Engineer: The target is a Gfo/Idh/MocA family protein from Campylobacter jejuni: MGNVAFLGAGAIASKVAPMLKQAGFTPYAVGSLSNAKEFASAYGFSKFYTNYEELVKDENIDLVYINTPHSLHYSHIKLCLQNAKMCFVKSLLH

The starting design is a 66-residue minibinder: QLSEDTRIRIVLLRLAAAFRAARRRQRRRARRQPKSKRRLVFVFIQDDPNVTPRRYDVPVPPGASQ

The two are predicted to dock like this:
């Protein structure tokens, strides 16, 4: 259905990742500065990136699910838009 | 009284439906307006875990990688 890329590989990402296929998404790529490779292996993502700017240029990504800290959401939404990527973010809440 | 896992599943199912609708809309728009100055990218924002994510239609800047 849709190739999903994660920005972020923390606790929230770990809860969401195993539910992607049930919803009809394909876990395609994950980006993280430190654990992207391990996260990809653990949750069945096909690719990993340690640089978000490289991730958003991947032409096979259909949707970016933003799992980064709230303070970074604006910059990460902007990064997706500059690369014409649809994205999802939780506005979040305390 | 939904568990956190159930809430995540519901949000993902709603996101999947919204994503499918958005792609369908993009294909229809591109076909009807192939010379349009702007293409749209959809941003989905979840304000409340109990509410369907909002869709924002954002123009793609010229020179975007798509």
């Amino acid at each position: 259905m849709g190739n999903v890329a994660f920005l972020g590989a923390g606790a929230i990402a770990s809860k969401v990742a195993p539910m992607l296929k049930q919803a009809g998404f394909t876990p395609y790529a994950v980006g993280s500065l430190s654990n992207a490779k391990e996260f990809a292996s653990a949750y069945g993502f096909s690719k990993f990136y340690t640089n978000y700017e490289e991730l958003v240029k991947d032409e096979n990504i259909d949707l970016v699910y933003i799992n980064t800290p709230h303070s970074l959401h604006y910059s990460h939404i902007k990064l997706c838009l500059q690369n014409a990527k649809m994205c999802f973010v939780k506005s979040l809440l305390h | 009284q939904l568990s956190e896992d159930t809430r995540i599943r519901i949000v993902l199912l709603r996101l999947a439906a919204a994503f499918r609708a958005a792609r369908r809309r993009q294909r229809r728009r591109a076909r009807r307006q192939p010379k349009s100055k702007r293409r749209l990218v959809f941003v989905f924002i979840q304000d409340d875990p109990n509410v369907t994510p909002r869709r924002y239609d954002v123009p793609v800047p010229p020179g975007a990688s798509q």

How does it sit?

Analyst: Its first helix lies across a largely hydrophobic surface that includes target Met19, Phe25, Leu63, Tyr65 and Phe88. Its first strand pairs with the target through backbone hydrogen bonds to Cys87, Val89 and Ser91. Every structure and effect on binding here is computed, not measured.

Engineer: What does N50T do? Binder Asn50, in the second strand, has no stable contact with the target.

Analyst: It is predicted to be neutral. Threonine makes no lasting contact either, so asparagine stays.

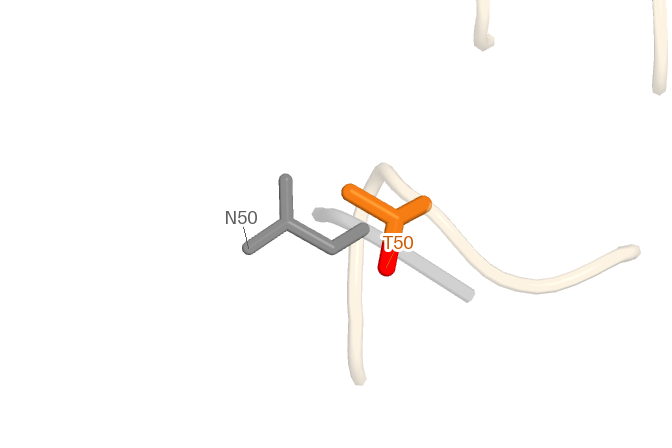
N50T has no target residue near enough to draw; close-ups show the old side chain in gray, the new in orange and target residues in blue. In every panel, a dashed line is a polar contact in that particular model; the text counts only contacts that most of the models share.

Engineer: On the binder helix, Arg9 rests against target Met19 and hydrogen-bonds to Gln22. What about R9L?

Analyst: The predicted effect is negligible, and it is not kept. Leucine retains Met19 without the hydrogen bond, suggesting that bond is dispensable.

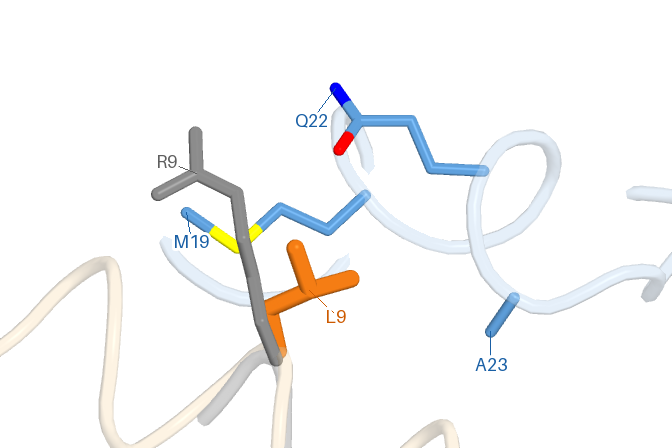
R9L with target Met19, Gln22 and Ala23.

Engineer: D5E lengthens a helix residue that also touches target Met19.

Analyst: That is predicted to be neutral, so Asp5 stays. Glutamate keeps the same charge and the same partner.

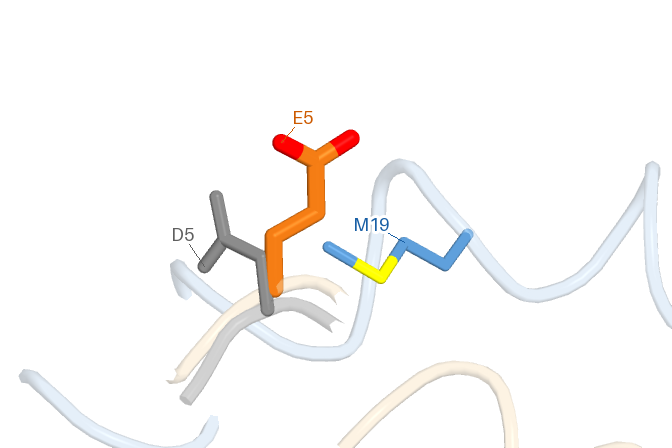
D5E beside target Met19.

Engineer: Binder Ala16 sits against target Phe25. How does A16P fare?

Analyst: It is predicted to be strongly deleterious and is dropped. The variant has no reliably modelled pose. Proline lacks the amide hydrogen for helical hydrogen bonding, so it probably distorts the binding helix.

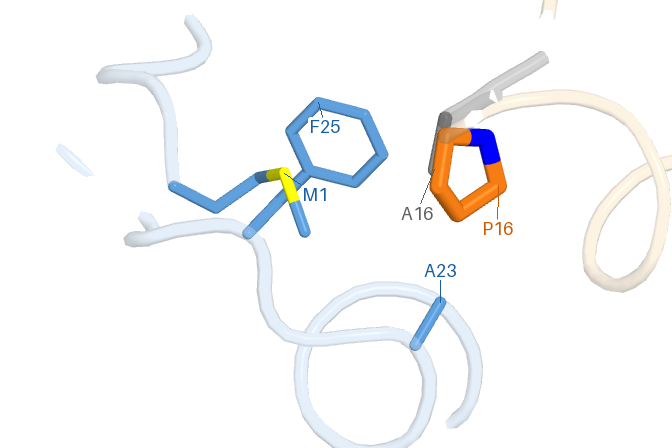
A16P with target Met1, Ala23 and Phe25.

Engineer: And R20L, a turn further on, where arginine meets target Met1?

Analyst: The prediction is neutral, and arginine remains. Leucine only grazes Met1, so that contact seems to matter little.

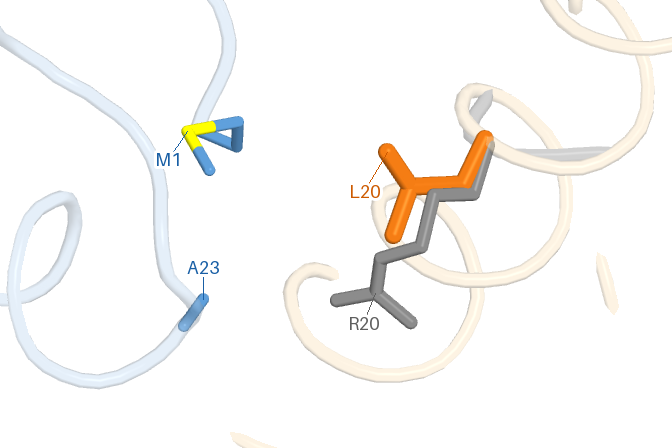
R20L with target Met1 and Ala23.

Engineer: Q66F changes the binder's C-terminal residue, which touches target Ala84.

Analyst: It is predicted to be neutral and is not adopted. Phenylalanine lies against target Leu81 and Gln82 instead. Binder Arg23 gains target Met86 while binder Val60 loses Ala84, perhaps an even trade.

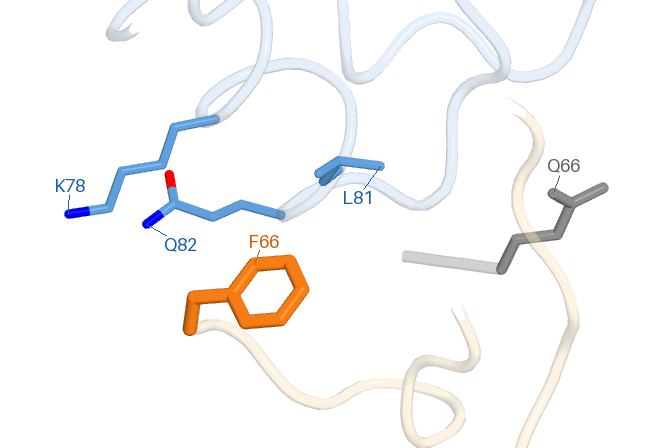
Q66F, with the old binder laid onto the new pose, near target Lys78, Leu81 and Gln82.

Engineer: Binder Asp48 is in a loop, without a consistent target partner. What happens with D48G?

Analyst: The predicted effect is positive, making this the running best. Glycine just brushes target Ser91. Elsewhere, binder Ala64 gains target Gln82 and binder Val41 loses target Lys85. These shifts explain little, though glycine's backbone freedom may ease the turn between the binder's strands.

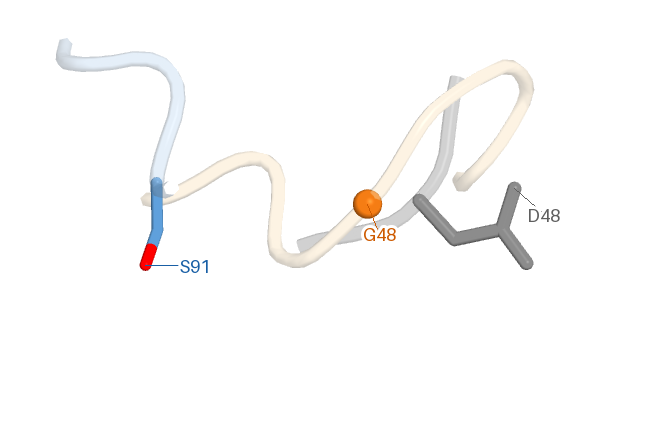
D48G beside target Ser91.

Engineer: Leu15, on the binder helix, contacts target Phe25, Leu63, Tyr65 and Phe88. What does L15S do?

Analyst: It has a large negative predicted effect, so leucine stays. The variant cannot be placed with confidence. Small, polar serine probably leaves this hydrophobic pocket unfilled.

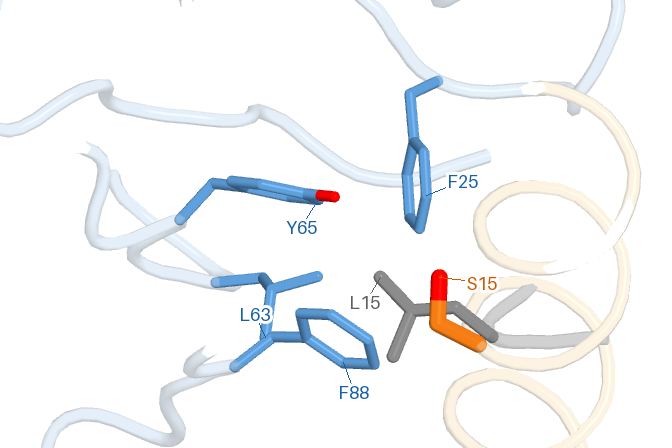
L15S among target Phe25, Leu63, Tyr65 and Phe88.

Engineer: And L12K? That leucine lies a turn earlier, against target Val16, Met19 and Tyr65.

Analyst: This mutation is predicted to be severely deleterious and is discarded. No dependable pose emerges. The likely cost is burying a charge among nonpolar side chains.

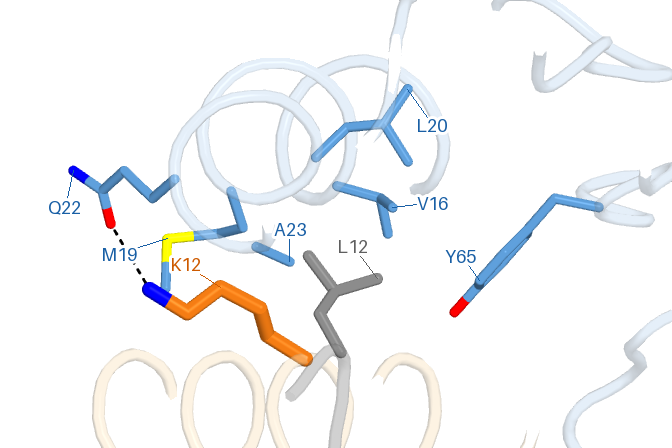
L12K with target residues including Val16, Met19 and Tyr65.

Engineer: In the running best, binder Ile8 touches target Val16 and Met19. What about I8Y?

Analyst: The variant is predicted to be neutral and is not kept. Tyrosine holds both partners and adds target Ile12 and Lys15. There seems to be room for a ring, but more contact need not improve predicted binding.

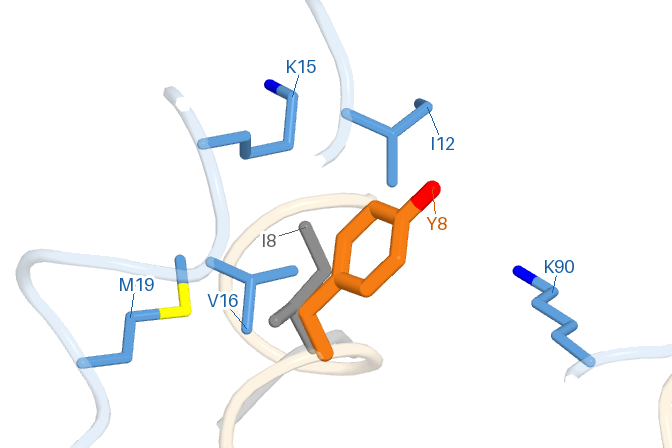
I8Y with target Ile12, Lys15, Val16, Met19 and Lys90.

Engineer: R20Q replaces binder Arg20, which now only skims target Ala23.

Analyst: Essentially no change is predicted, and arginine stays. Glutamine lightly touches target Met1. With charged, nonpolar and polar residues faring alike, the position looks peripheral.

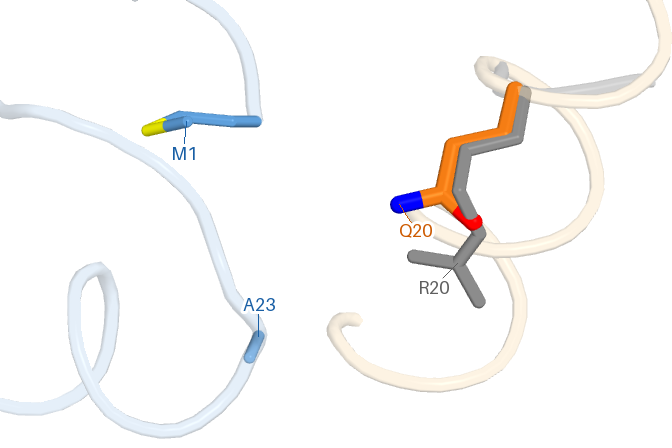
R20Q with target Met1 and Ala23.

Engineer: How about Q33H, at a binder loop position with no persistent target contact?

Analyst: It is predicted to be beneficial and joins D48G in the running best. Histidine has no steady partner either. Binder Asp5 gains a salt bridge to target Lys15 and binder Ala22 meets target Met86, while binder Ala64 leaves target Gln82. Any benefit is presumably indirect, and the contacts do not reveal its cause.

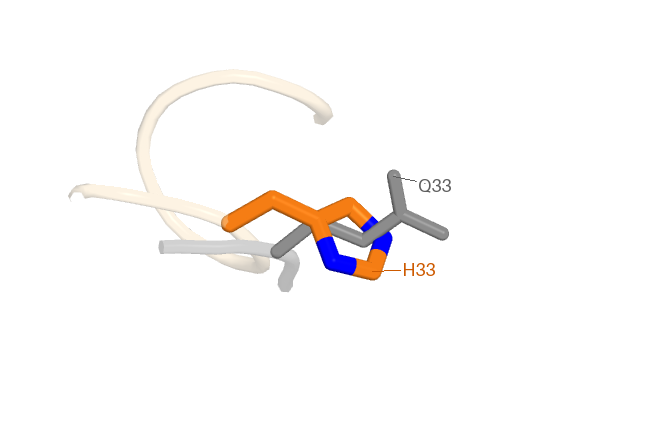
Q33H, with no target residue close enough to show.

Engineer: Binder Glu4, early in the helix, lies against target Lys15 and forms a salt bridge with it. What does E4D do?

Analyst: The predicted effect is negative, so glutamate is retained. Aspartate hardly reaches Lys15, and the bridge is gone. The charge is the same, but the side chain is probably one methylene too short.

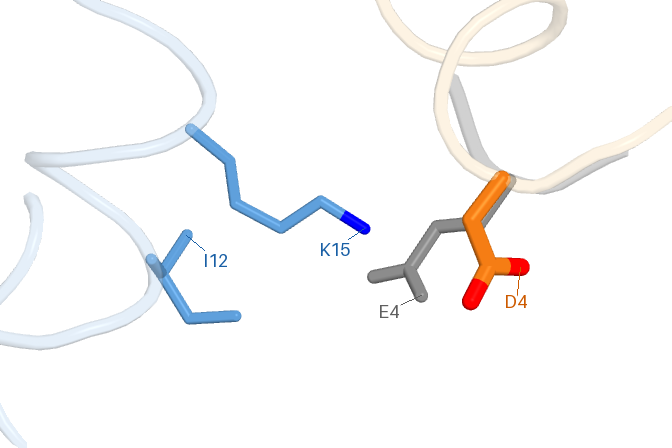
E4D with target Ile12 and Lys15.

Engineer: On the binder's first strand, Gln46 contacts target Phe88 and Lys90, with backbone hydrogen bonds to Val89 and Ser91. What about Q46K?

Analyst: It is predicted to be strongly beneficial and enters the running best. Lysine keeps those contacts except the Ser91 bond. Binder Arg39 gains a hydrogen bond to the backbone of target Ala84, binder Phe44 gains target Met86, and binder Val51 replaces Pro53 against target Phe88. Binder Val41 and Val58 lose target Leu81. Lysine forms no salt bridge to the target, so the gain may come from the strands settling differently.

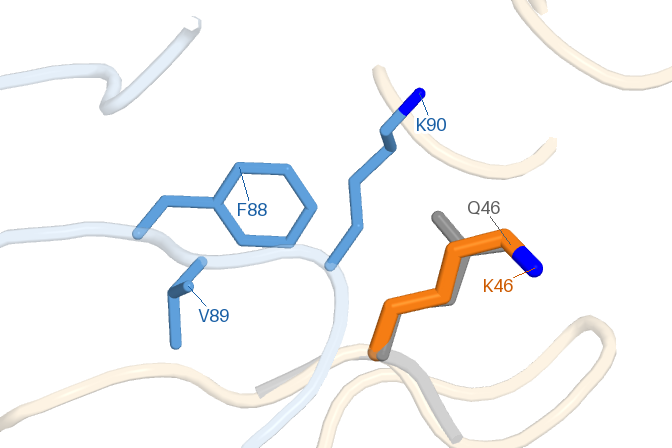
Q46K with target Phe88, Val89 and Lys90.

Engineer: Binder Ile8 now rests on target Lys15 and Met19. How does I8S fare?

Analyst: The predicted effect is neutral, so isoleucine remains. Serine keeps Met19 and hydrogen-bonds to Lys15, while binder Leu12 shifts from target Val16 toward Leu20, Ala23 and Phe25. Since tyrosine is also tolerated, this site may be partly exposed and adaptable.

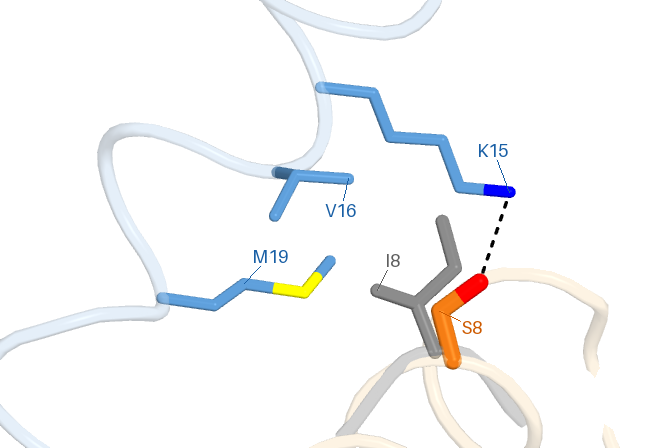
I8S with target Lys15, Val16 and Met19.

Engineer: What does D5E do now that binder Asp5 has a salt bridge to target Lys15 as well as touching Met19?

Analyst: It is again predicted to be neutral and is left out. Glutamate keeps Met19 but loses the bridge, which suggests that this pairing adds little.

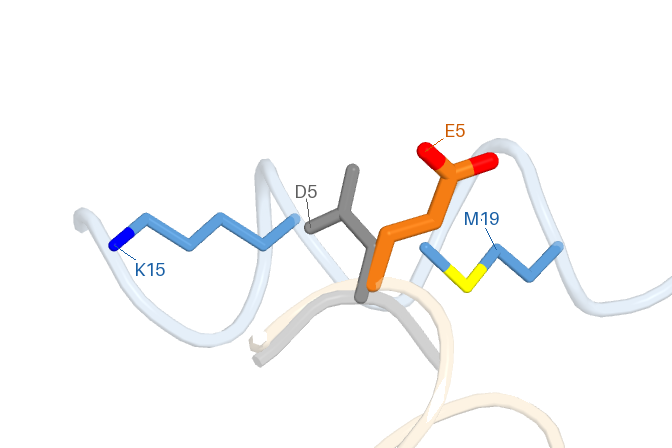
D5E with target Lys15 and Met19.

Engineer: Which design is best overall?

Analyst: The one carrying D48G, Q33H and Q46K, whose combined predicted effect is strongly positive and whose interface is confidently modelled: QLSEDTRIRIVLLRLAAAFRAARRRQRRRARRHPKSKRRLVFVFIKDGPNVTPRRYDVPVPPGASQ

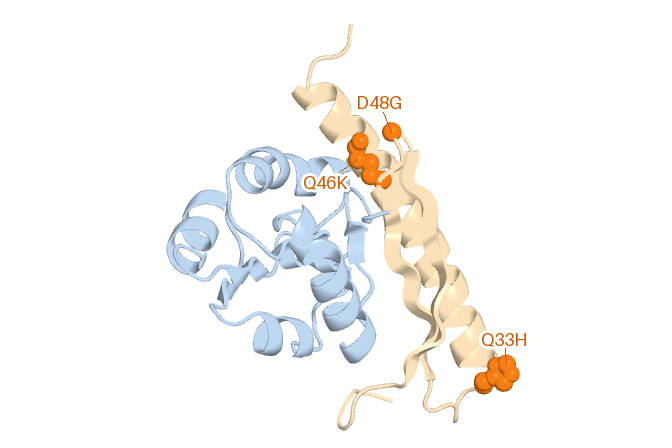
The final complex, with the target pale blue, the binder pale orange and side chains that differ from the start as orange spheres.

Engineer: What does this target want from a binder?

Analyst: The predictions favor an unbroken helix with hydrophobic side chains at binder positions 12 and 15, facing target Met19 and the pocket of Phe25, Leu63, Tyr65 and Phe88. At binder position 4 they prefer glutamate to aspartate for reaching target Lys15. Alongside, binder residues 42 to 46 pair with the target strand at Cys87 and Val89, with lysine favored at 46. Binder Phe19, Phe42 and Phe44 cover target Met86, though no variant tests them.

In the binder's loops, Gly48 and His33 are favored despite little or no direct contact, while positions 5, 8, 9, 20, 50 and 66 tolerate the substitutions tried. The predictions argue most strongly against lysine at 12, a small polar residue at 15 and proline at 16.